Interviewer: Let's begin with the starting design, an antibody Fv against an Asp23/Gls24 family envelope stress response protein from Mycoplasma.

Target sequence: MYIDIEKNSKGNLKIESKVINRLVENVILSMTKISDPKNVSSSIYVLDENQLHILATIKIGDEKLQDLNINEDKIFKAIDKTINQTISMKPKNINISYIR

Starting design: VH: EVKLHQSGAELVNPGASVKISCKAPGYSIKNSYMEWVKQRPGHGLEWIGEIEAGNGETNYNEKFKDKATFTADTSSNTAYMQLSSLTSDDSAVYYCAKNGFYYWGQGTTVTVSS VL: DIELTQSPSSMYASLGERVTITCKASQDIGIYLNWFQQKPGKSPKTLIYHTSKLADGVPSRFSGSGSGQDYSLIISSLEFEDMGIYYCLQQDEDPYTFGGGTKLELK

The two are predicted to dock like this:
Amino acid sequence: MYIDIEKNSKGNLKIESKVINRLVENVILSMTKISDPKNVSSSIYVLDENQLHILATIKIGDEKLQDLNINEDKIFKAIDKTINQTISMKPKNINISYIR
Amino acid sequence: EVKLHQSGAELVNPGASVKISCKAPGYSIKNSYMEWVKQRPGHGLEWIGEIEAGNGETNYNEKFKDKATFTADTSSNTAYMQLSSLTSDDSAVYYCAKNGFYYWGQGTTVTVSS
Amino acid sequence: DIELTQSPSSMYASLGERVTITCKASQDIGIYLNWFQQKPGKSPKTLIYHTSKLADGVPSRFSGSGSGQDYSLIISSLEFEDMGIYYCLQQDEDPYTFGGGTKLELK
């Protein structure tokens, strides 16, 4: 799936949703003690043409959030900053869902 | 701290099967991946595949799809790998690993008599 | 399959020496590069995960760096206990693959 990024008047730039998902996943993996990359996944949705919504899913199994060094506020800020700096978009919503 | 305990060494005849266990005492394997790795003497490491114990989903390295079968018993918190139709090429140390290879079992030596 | 090429395949180094081991991937693997140490008769031990994160209990003289296709494991000052074989692993794409190993011996 491709998402349009409008950077200037000279043309449209497109990016695969997979690239955005990888950026989100990398931020979370970098900020936590989650050692298995398969335990973090990201889904993005574009509503009303330009509203980027991000849902990250973290598989925690038997681990406790504090043992994995998961700080949601810091993660939200880092994702927002990374997306803004990389593709010049501000996410409308960023949510984290946990599964055991 | 996750500690993985594997079943003991196996000496088996060609053509037989062997089933290796990997137990994670005090730690649920239900919604995690267990990785399986082969190491032949003097050789490197080869990923055999993985199983997510809670739903039984498996992902095999194509090289091993006809050799290895993964199962898991969440009630006993144990993952299993069965190796079938054993040949001398299957003589190796086999490891289980968890949490993206962060934790490793002690290894199980399988020796196929020639 | 993604091929990981480790260099050197073996090396001798002196106590206190800075040691660098490299791992080159056949394609971009992002952060998904891990480093392990294996001593004779023992299972692999995680040193570094996700390129640069130090595993719990691993001495701070170990560090990792890299991006794209080029990755390095660095031992800032070699100690006797650091002898063994070092492996890299990529977890970006199935099948997961290991490097061929680097044997580190005391000079």

How does it sit?

Designer: All structures and outcomes here are computed predictions, unverified by measurement. Numbering is sequential along each chain. The light chain covers the target's helix from Arg22 to Ser30, and both chains meet the following stretch through Ser35, Asp36, Pro37 and Lys38. Heavy-chain Glu50 and Glu52 pair with target Lys38 and Lys59, and light-chain Asp92 with target Arg22. This design is our initial parent, the best so far, against which a variant is compared.

Interviewer: Characterise the binding outcome of heavy-chain N31D with E52D.

Designer: Predicted binding is essentially unchanged, so the parent stays. In CDR-H2, the shorter Asp52 keeps the salt bridge to target Lys59. In CDR-H1, Asp31 trades asparagine's contacts with target Arg100 for hydrogen bonds to Asn39 and Asp62, but brings its charge near the target's acidic Asp62 and Glu63. Gains and losses may cancel.

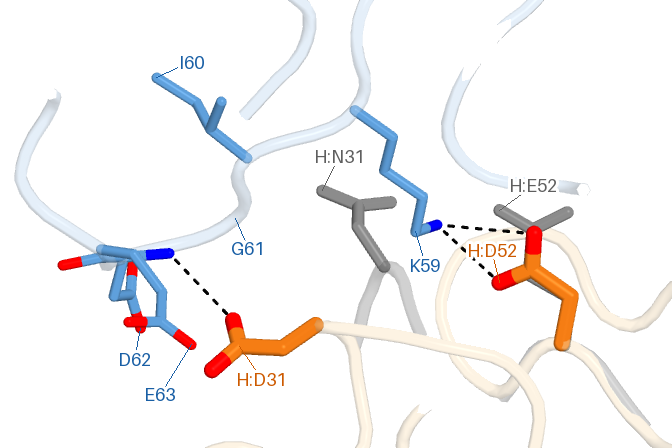
Heavy-chain N31D and E52D near target Lys59, Asp62 and Glu63, with old side chains gray, new ones orange and target residues blue. Each close-up shows one of several predicted models, with close polar atoms joined by dashes; the text goes by what most predictions agree on, which may be fewer bonds.

Interviewer: Does heavy-chain G100D with light-chain Y49V make this a weaker binder?

Designer: Yes, far weaker in the prediction, with no reliable pose. The backbone of heavy-chain Gly100, in CDR-H3, hydrogen-bonds to target Asp36, so aspartate could crowd and repel that partner. Valine also removes the framework tyrosine ring lying against target Ser35. Either could be responsible.

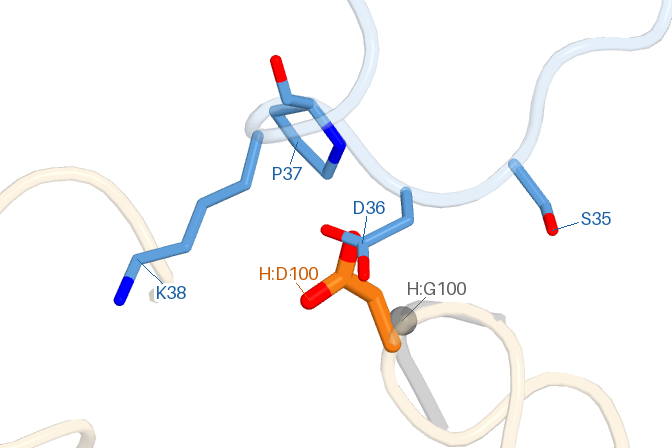
Heavy-chain G100D beside target Ser35, Asp36, Pro37 and Lys38.

Interviewer: Is heavy-chain Y33I with light-chain Q91S enhancing, neutral or detrimental?

Designer: Strongly detrimental to modelled affinity. In the parent, heavy-chain Tyr33 rests against target Lys38, and light-chain Gln91 against Pro37. The variant has no dependable placement, but I suspect the shorter side chains leave gaps around these neighbours.

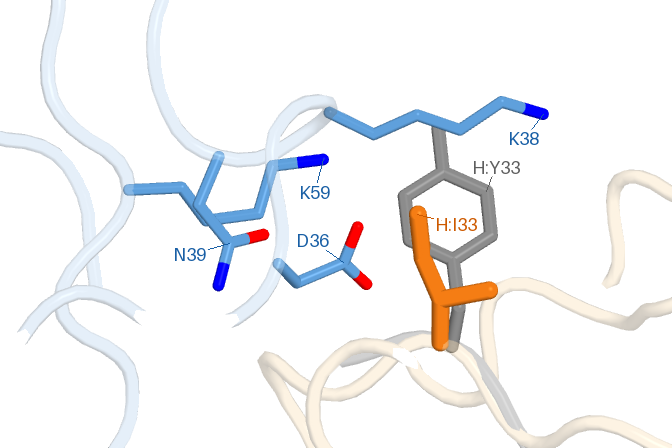
Heavy-chain Y33I near target Asp36, Lys38 and Lys59.

Interviewer: Suppose I'm considering ordering heavy-chain S28T with light-chain Y32W. Does it bind better or worse than the parent?

Designer: Much worse, by prediction, and its pose is uncertain. Light-chain Tyr32, in CDR-L1, hydrogen-bonds to target Asn26 and touches Leu29 and Pro37. Tryptophan is bulkier and lacks the hydroxyl. Heavy-chain Ser28 binds target Asp62 through a backbone hydrogen bond, which threonine could in principle keep, though it isn't cleared of blame.

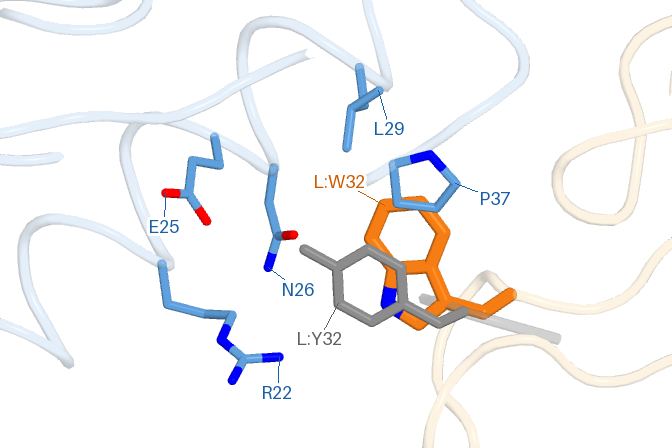
Light-chain Y32W among target Asn26, Leu29 and Pro37.

Interviewer: What is the outcome of heavy-chain S28T with light-chain Y49V?

Designer: Predicted binding is severely impaired, without a settled pose. Valine probably cannot reach target Ser35 as tyrosine does, and threonine adds a branch near target Asp62. Both substitutions have now appeared in different unsuccessful pairs, but neither alone.

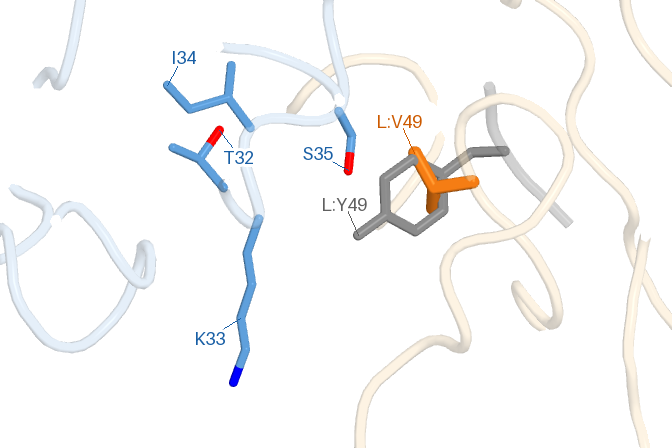
Light-chain Y49V beside the target loop from Thr32 to Ser35.

Interviewer: Does heavy-chain Y102R with light-chain Y32K weaken binding?

Designer: No, it is expected to be about the same, and the parent remains. Heavy-chain Arg102, in CDR-H3, lies against target Ser35 as tyrosine did. Light-chain Lys32 gives up target Asn26 and Leu29, keeps Pro37 and forms a salt bridge with Glu25. Long side chains with charged tips can apparently stand in for these rings.

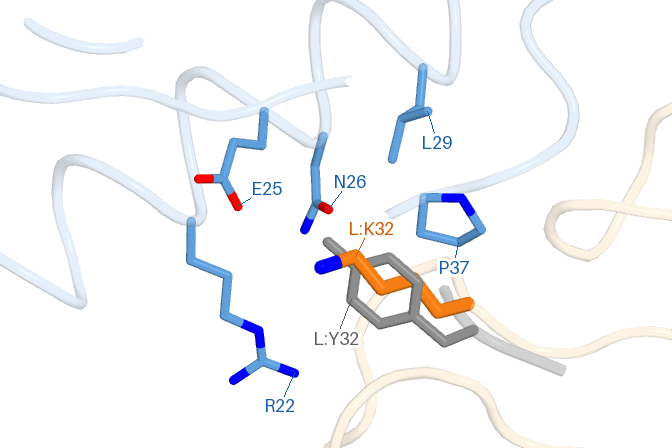
Light-chain Y32K near target Glu25, Asn26, Leu29 and Pro37.

Interviewer: How would you classify heavy-chain N99L with light-chain Y96F?

Designer: As highly detrimental to predicted affinity, leaving no trustworthy pose. Phenylalanine lacks the hydroxyl that light-chain Tyr96, in CDR-L3, offers target Lys38. Heavy-chain Asn99 meets target Ser35 through a backbone hydrogen bond, and hydrophobic leucine may suit that polar setting poorly.

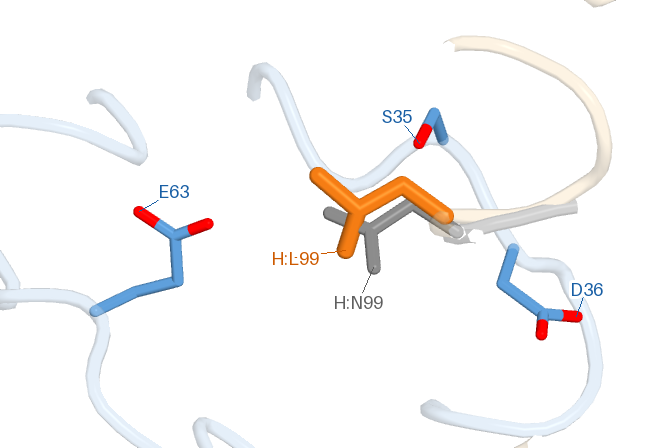
Heavy-chain N99L near target Ser35, Asp36 and Glu63.

Interviewer: Would light-chain Y32M with Y96F bind better or worse?

Designer: Worse; computed binding drops and the placement is unclear. Both hydroxyls disappear, along with the means to hydrogen-bond to target Asn26 and Lys38. Methionine is flexible like lysine, but has no charge to pair with target Glu25, which may matter.

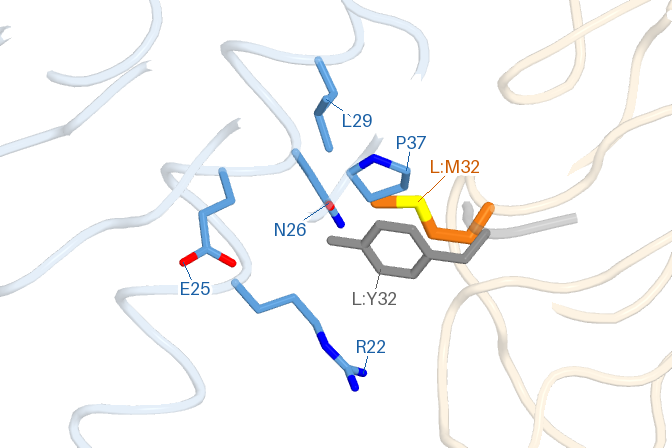
Light-chain Y32M near target Glu25, Asn26, Leu29 and Pro37.

Interviewer: Characterise heavy-chain N99L with G100A.

Designer: Binding is predicted to be greatly impaired, with no convincing pose. These CDR-H3 positions make backbone hydrogen bonds with target Ser35 and Asp36. Glycine permits close approaches and unusual backbone angles, so even alanine's methyl might interfere, although leucine could equally be the cause.

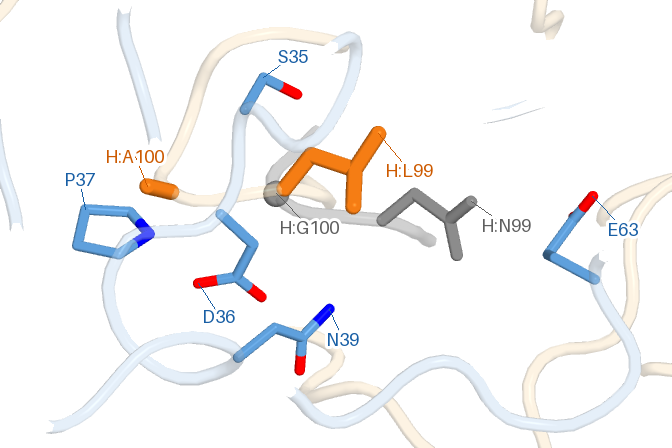
Heavy-chain N99L and G100A beside target Ser35, Asp36 and Pro37.

Interviewer: Does heavy-chain G54R with N99D make a weaker binder?

Designer: No, a stronger one in the prediction, and it becomes the parent. Gly54 in CDR-H2 had no consistent contact, whereas arginine reaches the backbone of the target's last residue, Arg100. Heavy-chain Asn31 shifts from there toward target Lys59, Ile60 and Gly61. Asp99, similar in shape to asparagine, keeps the bond to target Ser35. The added reach is a plausible explanation, but the credit can't be divided.

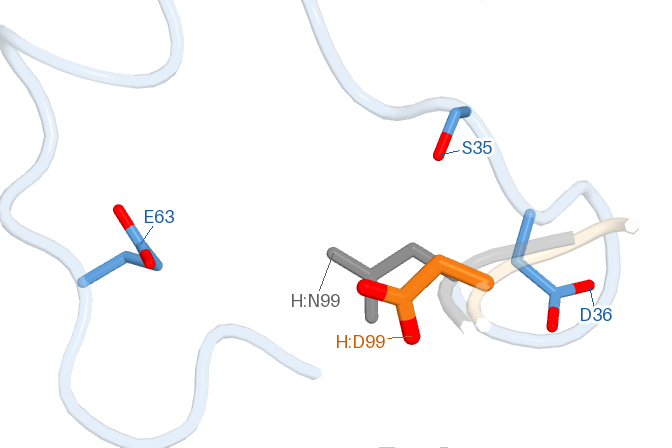
Heavy-chain N99D near target Ser35, Asp36 and Glu63.

Interviewer: Is heavy-chain E57T with light-chain E93S enhancing, neutral or detrimental?

Designer: Enhancing for modelled affinity, so both carry forward. Neither position, in CDR-H2 and CDR-L3 respectively, touches the target consistently before or after. Heavy-chain Glu35 gains a salt bridge to target Lys38. Removing two negative charges may act indirectly, but the contacts don't show how.

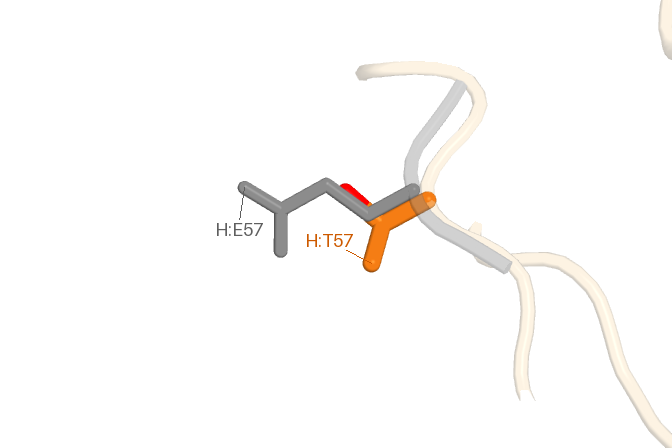
Heavy-chain E57T, with no target residue close enough to be drawn.

Interviewer: If I ordered heavy-chain Y102W with light-chain D92G, should I expect better or worse?

Designer: Expect far worse binding; no credible pose emerges. Glycine eliminates the salt bridge from light-chain Asp92 to target Arg22 and may loosen CDR-L3. Tryptophan puts a wider ring where heavy-chain Tyr102 meets target Ser35. Arginine was tolerated there, so rigid bulk may matter more than length.

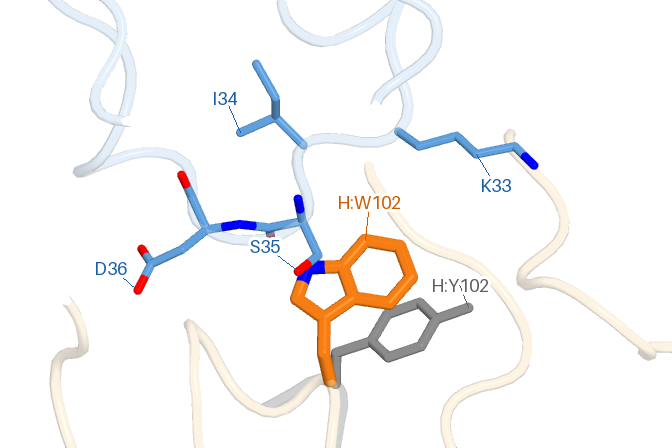
Heavy-chain Y102W beside the target loop from Lys33 to Asp36.

Interviewer: What is the outcome of heavy-chain D99N with light-chain G30T?

Designer: Impaired predicted binding, so neither is kept. The restored heavy-chain Asn99 still bonds to target Ser35. Light-chain Gly30, in CDR-L1, grazed target Arg22, and threonine only brushes Arg22 and Asn26. Meanwhile light-chain Ile31 loses target Leu29, and heavy-chain Asn31 and Tyr33 lose contacts with Lys59. This hints that aspartate is preferable at heavy-chain 99, without isolating it.

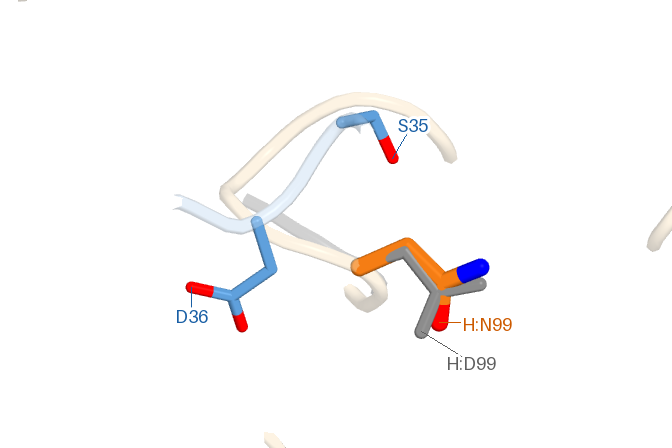
Heavy-chain D99N next to target Ser35 and Asp36.

Interviewer: Is heavy-chain N31S with light-chain I29L a weaker binder?

Designer: No, computed binding is about level, and the parent stands. Heavy-chain Asn31 touches target Lys59 and Gly61 and hydrogen-bonds to the Lys59 backbone, while the smaller serine only skims Asn39 and Gly61. Light-chain position 29 goes from marginal contact with target Arg22 to a backbone hydrogen bond, perhaps compensating.

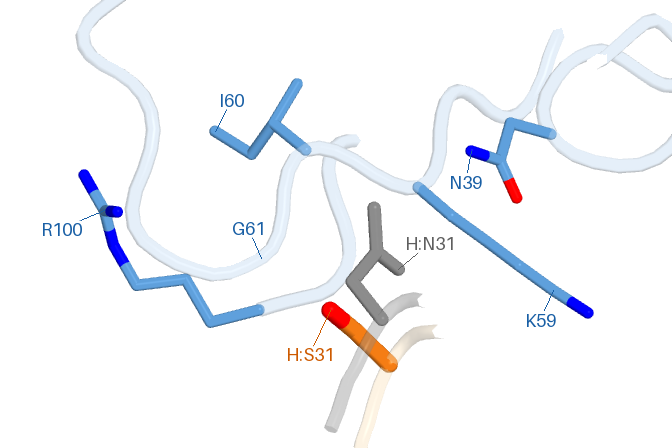
Heavy-chain N31S near target Asn39, Lys59 and Gly61.

Interviewer: Classify heavy-chain Y102F with light-chain Y96G.

Designer: Very detrimental in the prediction, with the pose unresolved. Phenylalanine preserves a ring for target Ser35, though it drops the polar tip. Glycine removes the entire light-chain side chain that bonds to target Lys38. That is the more drastic substitution and my suspect, but either could contribute.

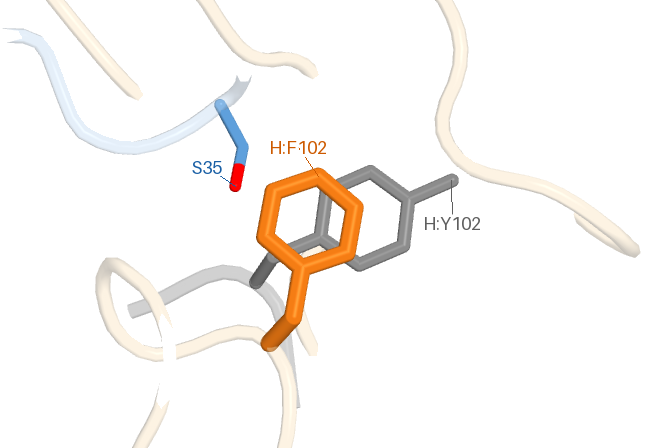
Heavy-chain Y102F beside target Ser35.

Interviewer: Does light-chain G30T with I31K bind better or worse than the parent?

Designer: Far better, by prediction, making it the new parent. Thr30 now lies against target Arg22, hydrogen-bonds to it, and makes a backbone hydrogen bond with Asn26. Ile31 rested on target Asn26 and Leu29, whereas Lys31 hardly meets Asn26. Light-chain Tyr32 switches its hydrogen bond from target Asn26 to Arg22, and light-chain His50 takes up Asn26, although heavy-chain Asn31 and Tyr33 lose contacts with target Lys59.

G30T made only glancing contacts earlier, beside light-chain Ile31 and heavy-chain Asn99, so its role seems to depend on context. Replacing the branched isoleucine may let CDR-L1 settle against the polar side of the helix.

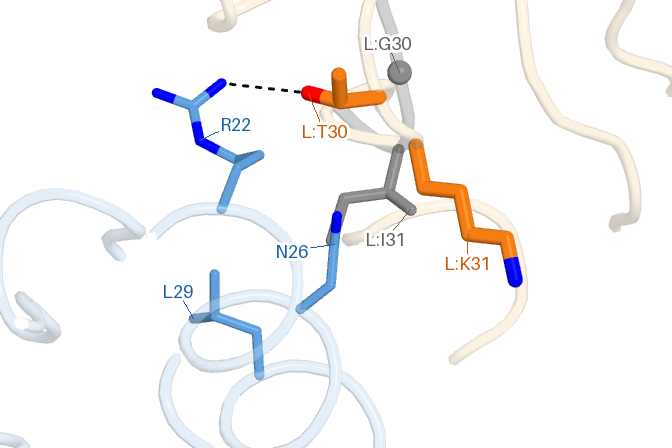
Light-chain G30T and I31K facing target Arg22, Asn26 and Leu29.

Interviewer: Characterise light-chain Y32H with D56Q.

Designer: Predicted binding is heavily impaired. Tyr32 in this parent hydrogen-bonds to target Arg22 and Glu25 and rests against Arg22, Leu29 and Pro37. Histidine retains only Pro37, probably being too short, and light-chain Thr30 stops packing against target Arg22. In CDR-L2, Gln56 loses just a faint contact with target Lys33, so position 32 looks the likelier cause.

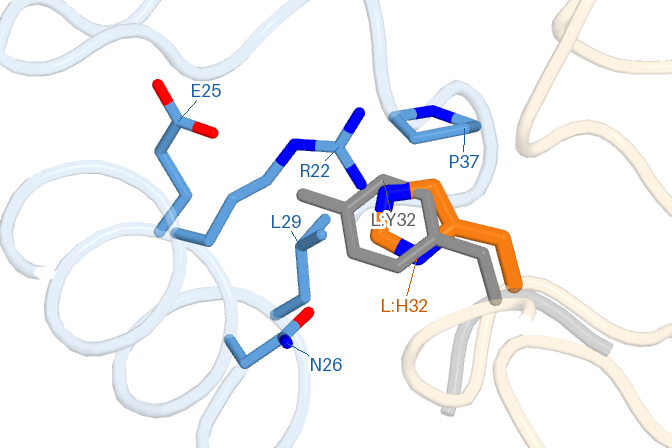
Light-chain Y32H among target Arg22, Glu25, Leu29 and Pro37.

Interviewer: Does heavy-chain Y33P with light-chain K53F weaken binding?

Designer: Yes, the modelled loss is large. Light-chain Lys53, in CDR-L2, hydrogen-bonds to the backbone of target Leu29, Thr32 and Ile34, where the helix ends and exposed carbonyls welcome a positive donor. Phenylalanine cannot donate and only touches Ser30. Heavy-chain Pro33 still meets target Lys38 but may distort its own surroundings: heavy-chain Glu35 loses its bridge to Lys38, and heavy-chain Arg54 its bond to target Arg100.

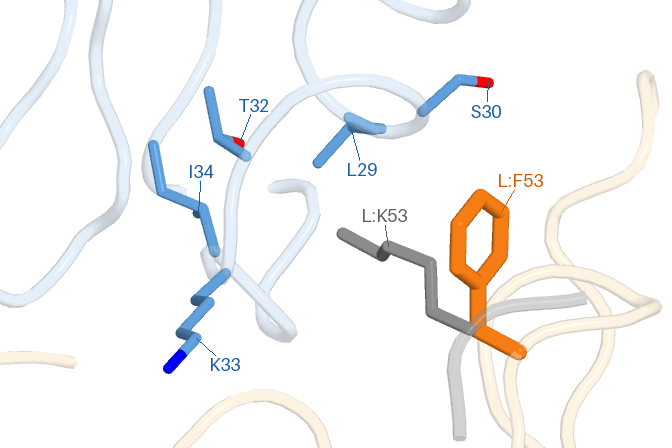
Light-chain K53F near target Leu29, Ser30, Thr32 and Ile34.

Interviewer: Which design comes out best overall?

Designer: The one carrying heavy-chain G54R, E57T and N99D with light-chain G30T, I31K and E93S. It is predicted to bind far better than the start, with a confidently modelled interface.

Final design: VH: EVKLHQSGAELVNPGASVKISCKAPGYSIKNSYMEWVKQRPGHGLEWIGEIEARNGTTNYNEKFKDKATFTADTSSNTAYMQLSSLTSDDSAVYYCAKDGFYYWGQGTTVTVSS VL: DIELTQSPSSMYASLGERVTITCKASQDITKYLNWFQQKPGKSPKTLIYHTSKLADGVPSRFSGSGSGQDYSLIISSLEFEDMGIYYCLQQDSDPYTFGGGTKLELK

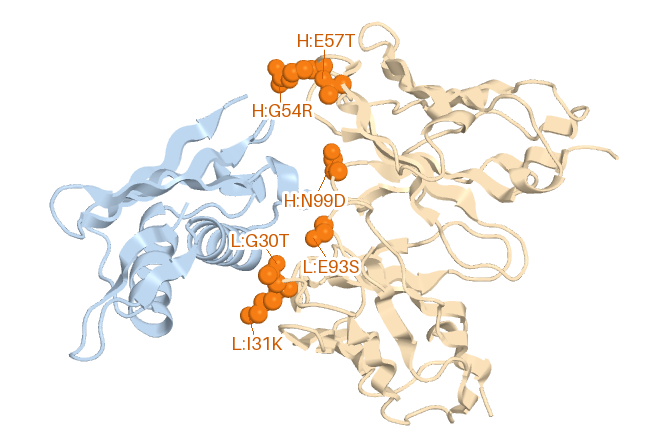
The whole final complex, with the target pale blue, the binder pale orange and side chains that differ from the start as orange spheres.

Interviewer: So what does this target want from a binder?

Designer: Along its helix, the predictions favor polar partners: light-chain Thr30 and Asp92 for target Arg22, light-chain His50 for Asn26, and light-chain Lys53 for the backbone at the helix end. Light-chain 32 seems to need reach and a polar tip, as tyrosine or lysine provides. Light-chain Lys31 accompanies Thr30 in the largest predicted gain.

For target Ser35 through Pro37, they favor compact heavy-chain Asp99 and Gly100, flanked by heavy-chain Tyr102 and light-chain Tyr49 and Gln91. Target Lys38 suits acids and tyrosines, namely heavy-chain Glu35, Glu50 and Tyr33 with light-chain Tyr96. An acid at heavy-chain 52 serves target Lys59, and heavy-chain Arg54 reaches target Arg100.

Because the substitutions come in pairs, individual roles remain inferences. Still, the predictions argue against crowding CDR-H3, shortening the side chains around target Pro37 and Lys38, or replacing hydrogen-bonding and charged groups with purely hydrophobic ones.